Fitting a minibinder to a Diploscapter pachys protein

How can a small protein grip a surface where oily and polar groups lie side by side? Covering hydrophobic side chains is favorable, but polar groups that lose their water need new partners. That is the problem on this transthyretin/hydroxyisourate hydrolase domain-containing protein from Diploscapter pachys. All structures and binding effects here come from evaluating computer models, not from measurement.

Target sequence: MKNTPRLICLLLAAYLPNELLASKYTDSILTKSTAAKGVLRCGKTPLKDAHVWLFRNTTLQDDDILDYVVTGPDGSFSLEGHTGGRPSENMGIKPKLRFFHKCDHTKDSYRAFNFAYNETYTNLGRITRKTFDLGEFNLQLQMPGETTEKKLYEGKPKKFE

Starting binder, 94 residues: MAKIVIPLRGGTSITVPRPPGEASISEEDRRRFREAKRDFIRTMDERAFRRFAEVLRELFGDRLPFELDEGRREEVLAALQLFFVYFRNPVEEE

In silico complex, binder last:
Amino acid sequence: MKNTPRLICLLLAAYLPNELLASKYTDSILTKSTAAKGVLRCGKTPLKDAHVWLFRNTTLQDDDILDYVVTGPDGSFSLEGHTGGRPSENMGIKPKLRFFHKCDHTKDSYRAFNFAYNETYTNLGRITRKTFDLGEFNLQLQMPGETTEKKLYEGKPKKFE
Amino acid sequence: MAKIVIPLRGGTSITVPRPPGEASISEEDRRRFREAKRDFIRTMDERAFRRFAEVLRELFGDRLPFELDEGRREEVLAALQLFFVYFRNPVEEE
């Protein structure tokens, strides 16, 4: 079994003009990142106003939210985030998407599901290079594990210093 | 060989070999696949499904996770939608 390549990132802190900027970037050797994208549809129509969260692990805690977006008229979403400045920054990402939407759903509630993707689509450092692509995804089809939720999930990504 | 687990409605799941990456097939076959998939996903009609199923059999053969049974259309399509996510996102790192 071959070890994953170790990328040694040596940040020259001497070139950072202030402590705040230095603290943001000099700890990047422990940082992990991930990105995901896709295009949501409801049958023949792109799905506007779908809510998508990106989590760094499967526990779905509010502090684990890396990013959040609401789809526009073309149904596309693009999410990315990193572990920089967080507790347990060096913990591997086990990425999970969480969706809330109203495709074929006229009630005052939401259809919701989760989708975990492979850790291969995570990166060392704050900048994502390899993006998970859900592709074109038709939500008229009921997803395994789909639920009906009375309230929209209210978690939002936090800034970590 | 790497495996993937595809959950199904009703709480069961299937485990199949991870499909090859999209880049591992010809550009023409990728175009045929994307066109047939788009046509079916957007229309959801029986004729488009038959065309899509035919392309799937040509490209994946015995690596498909299940029989393409029109009588269980919605369940098959949900599972295929998940299968194609793995096709689009290979894990071929060394």
């Amino acid at each position: 079994m071959k070890n994953t390549p170790r990328l040694i990132c040596l940040l020259l802190a001497a070139y950072l003009p202030n402590e705040l900027l230095a603290s943001k970037y000099t700890d990047s050797i422990l940082t992990k990142s991930t990105a995901a994208k896709g295009v949501l549809r409801c049958g023949k129509t792109p799905l506007k106003d779908a809510h998508v969260w990106l989590f760094r692990n499967t526990t779905l805690q509010d502090d684990d939210i890396l990013d959040y977006v609401v789809t526009g008229p073309d149904g596309s979403f693009s999410l990315e985030g990193h572990t920089g400045g967080r507790p347990s920054e060096n913990m591997g990402i086990k990425p999970k998407l969480r969706f809330f939407h109203k495709c074929d759903h006229t009630k005052d509630s939401y259809r919701a599901f989760n989708f975990a993707y492979n850790e291969t689509y995570t990166n060392l450092g704050r900048i994502t290079r390899k993006t998970f692509d859900l592709g074109e995804f038709n939500l008229q089809l009921q997803m395994p594990g789909e639920t009906t939720e009375k309230k929209l999930y209210e978690g939002k990504p936090k800034k970590f210093e | 060989m790497a495996k993937i687990v595809i959950p199904l409605r009703g709480g069961t799941s299937i485990t199949v070999p991870r499909p090859p990456g999209e880049a591992s097939i010809s550009e023409e076959d990728r175009r045929r696949f994307r066109e047939a998939k788009r046509d079916f996903i957007r229309t959801m009609d029986e004729r488009a499904f038959r065309r899509f199923a035919e392309v799937l059999r040509e490209l994946f053969g015995d690596r498909l996770p299940f029989e393409l049974d029109e009588g269980r259309r919605e369940e098959v399509l949900a599972a295929l939608q998940l299968f194609f996510v793995y096709f689009r996102n290979p894990v071929e790192e060394e």

The binder's third helix lies across the target's Phe115, Phe132, Phe137 and Leu141, and the following loop reaches Asn118, Tyr121 and Asp133. Every change is to the binder, and each variant is compared with the baseline, the best design so far.

What does Gln81→Phe/Arg88→Glu/Glu93→His do? Predicted affinity decreases sharply, and no reliable pose emerges. In the third helix, Gln81 hydrogen-bonds to the backbone of target Asn138, which phenylalanine's ring cannot do, and Arg88 lies against target Asp133, which could repel glutamate. Position 93, in the tail, had no lasting contact.

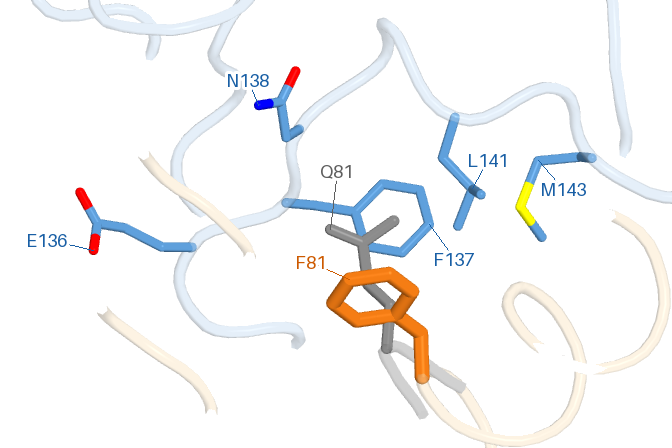
Gln81→Phe near target Phe137 and Asn138, with the old side chain gray, the new one orange and target residues blue. These views use one predicted model apiece and draw its polar contacts as dashes; the discussion ignores those that don't recur across predictions.

How does Ile41→Tyr/Met44→Leu fare? Predicted binding is essentially unchanged, so the baseline stays. Ile41, in the first helix, loses its contact and backbone hydrogen bond with target Asn138, and loop position 44 stops grazing the target. These contacts appear dispensable here.

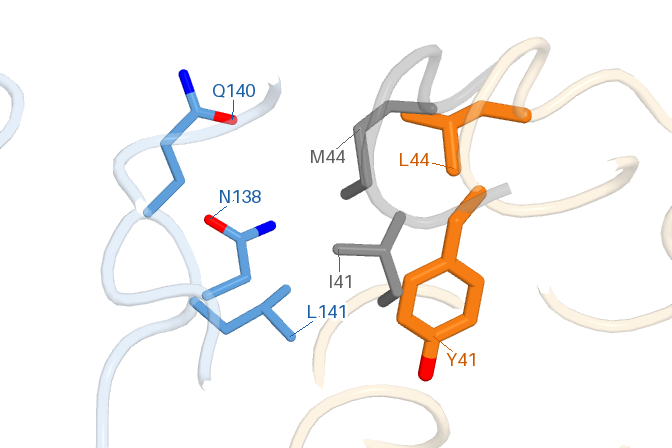
Ile41→Tyr/Met44→Leu beside target Asn138, Gln140 and Leu141.

What about Arg47→Ala/Leu68→Ala/Leu77→Glu? The modelled interface improves, and this becomes the baseline. Positions 47 (second helix) and 68 (a loop) make no lasting target contact. Glu77, in the third helix, still meets target Leu141, perhaps through its methylene groups. Elsewhere, binder Met44 gains contact with target Lys44, Glu74 with Leu141, and Arg88 hydrogen-bonds to the Leu134 backbone, while Leu82 leaves Met143. No single change can be credited.

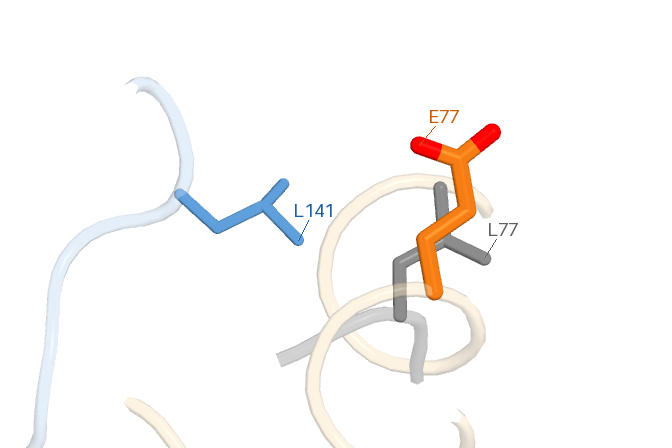
Leu77→Glu next to target Leu141.

What follows from Arg9→Tyr/Val91→Ile? The variant is predicted to bind much more weakly. Both loop residues keep their partners: Tyr9 touches target Gln142, even adding a hydrogen bond to its backbone, and Ile91 touches target Asn118. The contacts do not explain the loss.

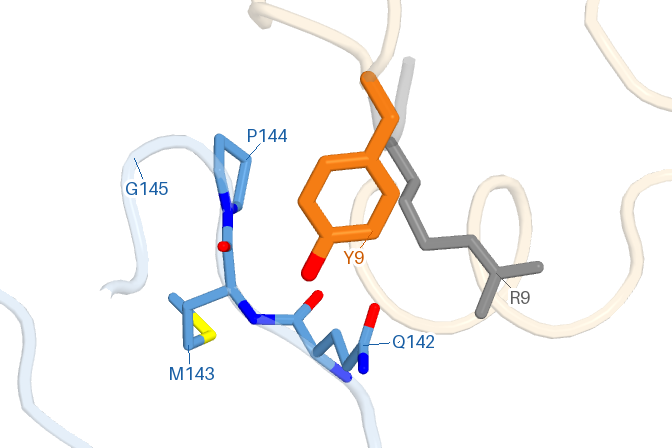
Arg9→Tyr near target Gln142, Met143 and Pro144.

And Thr43→Ser/Met44→Gly? The modelled interaction gets far weaker. At the end of the first helix, both smaller residues lose touch with target Lys44, and binder Glu74 leaves target Leu141. Glycine removes a side chain and may also loosen the loop.

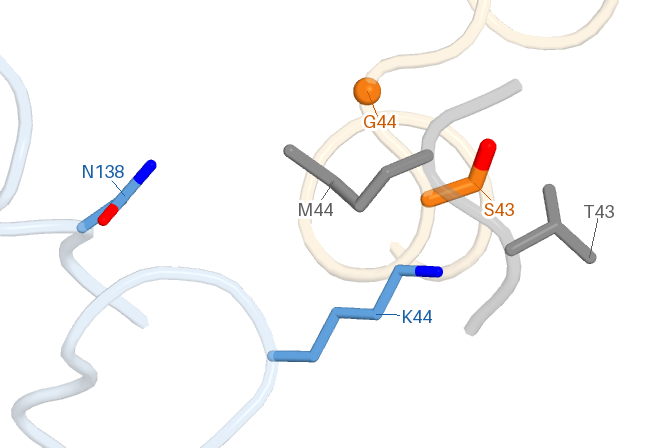
Thr43→Ser/Met44→Gly with target Lys44 and Asn138.

Where does Thr43→Val/Asn89→His lead? It is predicted to impair binding severely, leaving the pose uncertain. Thr43 only grazed target Lys44, but Asn89, just past the third helix, nestled among target Tyr121, Phe132 and Asp133 and hydrogen-bonded to the Asp133 backbone. A histidine ring may not reproduce that fit.

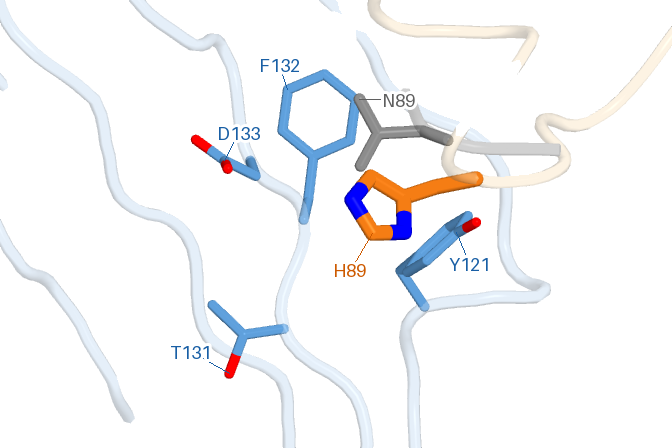
Asn89→His laid onto the baseline pose, beside target Tyr121, Phe132 and Asp133.

What happens with Glu77→Trp/Asn89→Met/Glu92→His? The modelled interface deteriorates greatly, and the binder shifts. Trp77 only brushes target Leu141, and His92 in the tail loses a faint contact with Thr120. Met89 lacks asparagine's amide and forfeits the bond to target Asp133, while binder Pro90 loses its backbone bond to Tyr121. New first-helix contacts include binder Arg42 against the like-charged target Arg41.

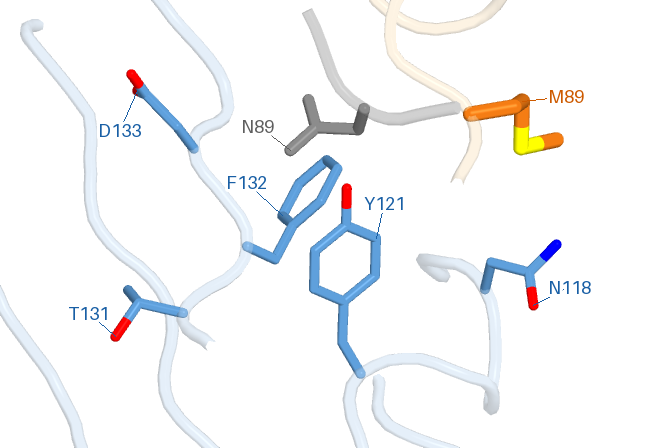
Asn89→Met near target Asn118, Tyr121, Phe132 and Asp133.

How does Arg9→Pro/Glu67→Pro compare? It is predicted to bind more tightly, and both changes are carried forward. Yet Pro9 has less contact with target Gln142 than arginine had, position 67 remains off the interface, and binder Gln81 loses some contact with target Asn138. Proline restricts the backbone, so stiffening these two loops is a possible explanation.

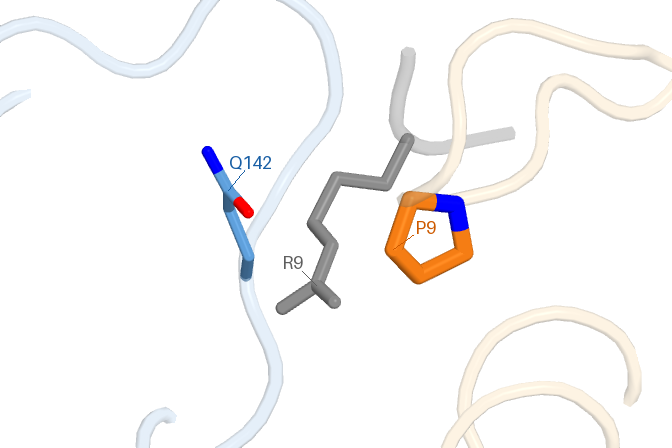
Arg9→Pro beside target Gln142.

What comes of Lys3→Glu/Leu8→Gly? Predicted affinity falls steeply, although neither first-strand position has a lasting target contact before or after. Binder Gln81 and Val85 even gain contacts. The cause may lie within the binder, since glycine tends to destabilize strands.

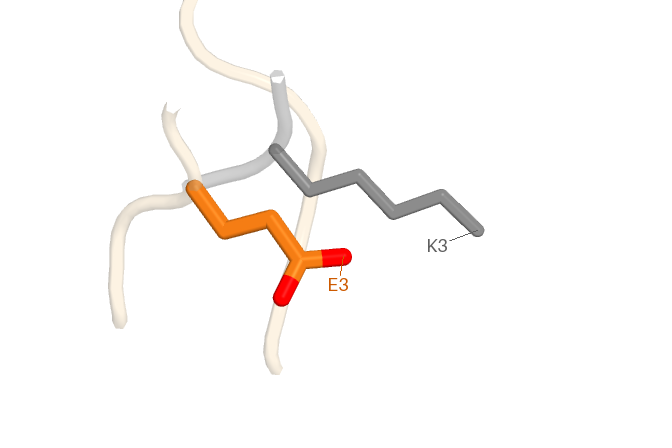
Lys3→Glu, with no target residue close enough to draw.

What is the effect of Glu46→Pro/Pro90→Gln/Val91→Pro? The modelled interaction becomes much weaker. Second-helix position 46 stays off the interface. In the final loop, Gln90 loses the backbone hydrogen bond to target Tyr121, and Pro91 trades Asn118 for glancing contacts with Thr120 and Lys130. Moving the proline probably reshapes this loop.

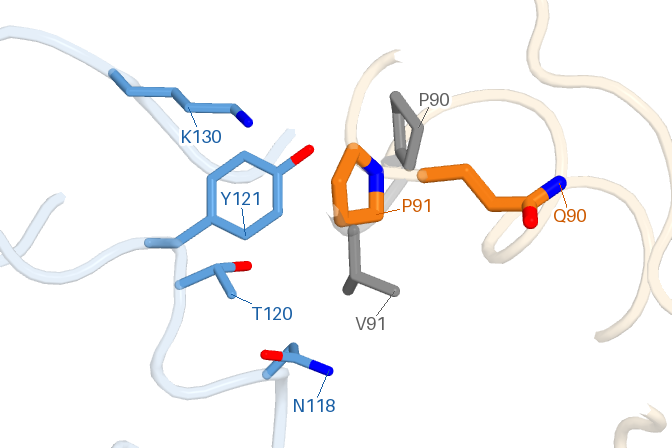
Pro90→Gln/Val91→Pro among target Asn118, Thr120, Tyr121 and Lys130.

What about Glu74→Ile/Leu82→Asp/Pro90→Met? Predicted affinity drops drastically, with no dependable pose. In the third helix, Glu74 only skimmed target Leu141, but Leu82 rested on Phe137 and Pro144, a hydrophobic patch where burying aspartate should be costly. Replacing Pro90 may also disturb the bond to target Tyr121.

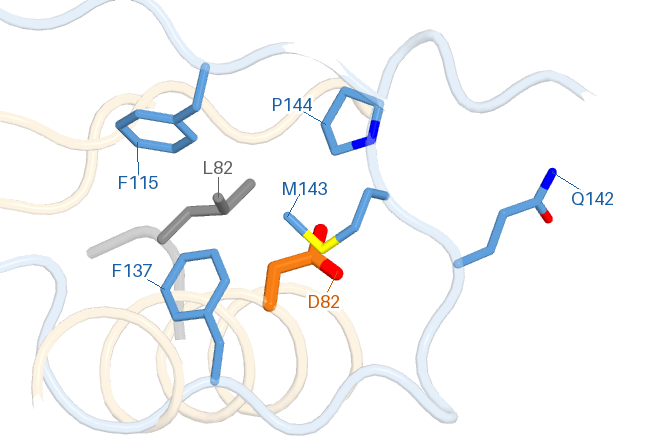
Leu82→Asp laid onto the baseline pose, near target Phe115, Phe137 and Pro144.

How does Lys37→Ala/Met44→Arg/Glu74→Arg turn out? It is predicted to bind far more weakly. First-helix position 37 loses a faint contact with target Glu136. Binder Arg44 leaves target Gly43 and Lys44 to hydrogen-bond with Gln140, while Arg74 only grazes Gln140 and Leu141. Binder Ile41 also leaves target Arg41. The new bond apparently cannot compensate.

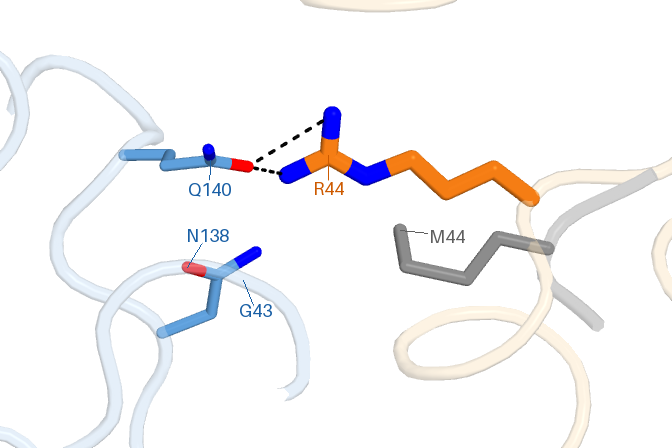
Met44→Arg near target Gly43, Asn138 and Gln140, with the old binder laid onto the new pose.

And Phe66→Glu/Glu74→Arg? The modelled interface deteriorates markedly. Loop position 66 has no lasting target contact either way, and Arg74 skims target Leu141 as glutamate did. Binder Met44 leaves target Lys44, though Pro9 and Gln81 gain contacts. Losing phenylalanine might weaken the binder's fold, but the charge reversal at 74 is also suspect.

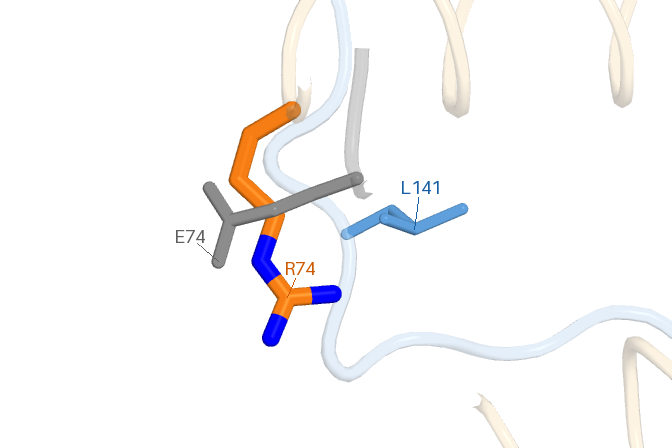
Glu74→Arg next to target Leu141.

What does Glu77→Asp/Val91→Ile bring? Predicted affinity decreases greatly. Asp77 still meets target Leu141 and Ile91 still meets Asn118, so the contacts offer no explanation. Aspartate suits helices less than glutamate does, and Ile91 has now appeared in two weakened variants, though never alone.

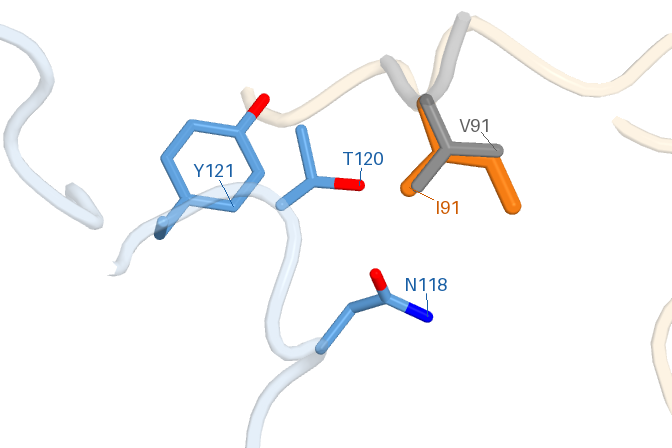
Val91→Ile beside target Asn118, Thr120 and Tyr121.

How does Leu8→Gly/Arg34→Glu fare? The pair is predicted to impair binding substantially. Neither position, in the first strand and first helix respectively, holds a target contact, and binder Leu82 and Val85 gain hydrophobic ones. This second setback involving Gly8 suggests, without proving, that leucine supports the fold.

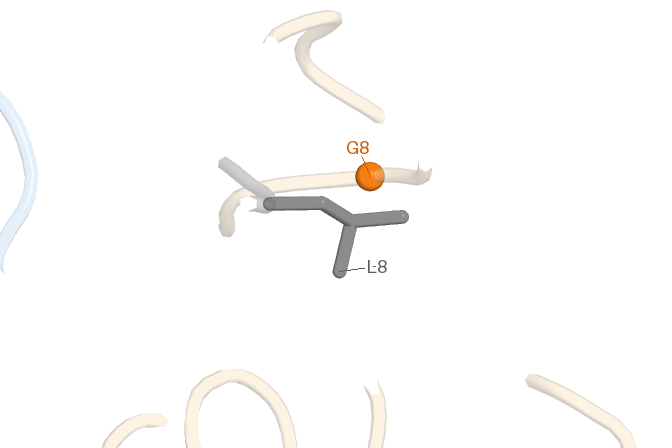
Leu8→Gly, with no target residue near enough to show.

What happens with Met44→His/Glu46→Pro/Val91→Pro? The modelled interaction gets weaker. Binder His44 keeps methionine's contacts with target Gly43 and Lys44, and Pro46 stays off the interface. Pro91 again loses target Asn118, a possible cause, while binder Glu77 gains a hydrogen bond to Asn138 and Glu92 settles against Thr120. The decline is milder than in the earlier Pro46/Pro91 variant, perhaps because Pro90 remains.

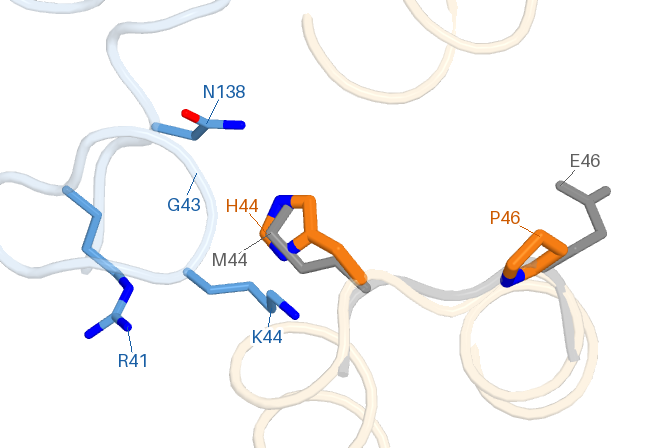
Met44→His/Glu46→Pro near target Arg41, Gly43, Lys44 and Asn138.

The best design overall carries Arg9→Pro/Arg47→Ala/Glu67→Pro/Leu68→Ala/Leu77→Glu. It is predicted to bind much more tightly than the starting binder, and its interface is modelled with confidence.

Final sequence: MAKIVIPLPGGTSITVPRPPGEASISEEDRRRFREAKRDFIRTMDEAAFRRFAEVLRELFGDRLPFPADEGRREEVEAALQLFFVYFRNPVEEE

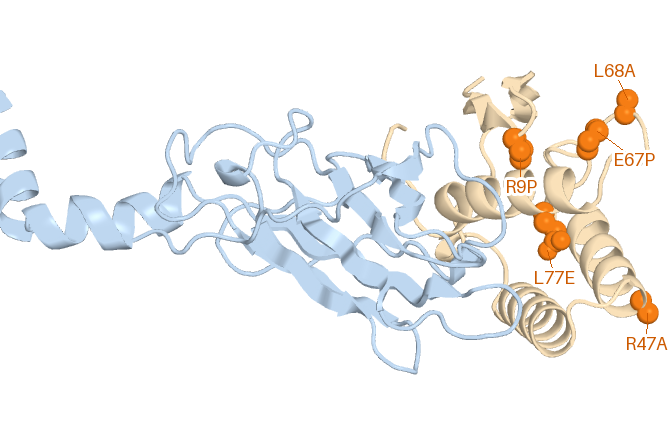
The final complex, with the target pale blue, the binder pale orange and side chains that differ from the start as orange spheres.

So what does this target want? The predictions favor a hydrophobic center, with binder Leu82 and Val85 covering the patch formed by target Phe115, Phe132, Phe137 and Pro144. Around it they favor polar side chains that bond to the target's backbone: Gln81 to Asn138, Arg88 to Leu134 and the compact Asn89 to Asp133. Pro90 and Val91 hold the final loop against target Tyr121 and Asn118. At the edges, glutamate suits position 77 beside target Leu141, binder Met44 supplies a long, uncharged side chain near target Lys44, and prolines are favored together at 9 and 67.

Because changes came in groups, each preference is an inference. The predictions argue against charge at 82, an acid at 88, bulkier residues at 81, 89 or 91, arginine at 74, and stripping hydrophobic residues such as Leu8 or Phe66 merely because they do not touch the target.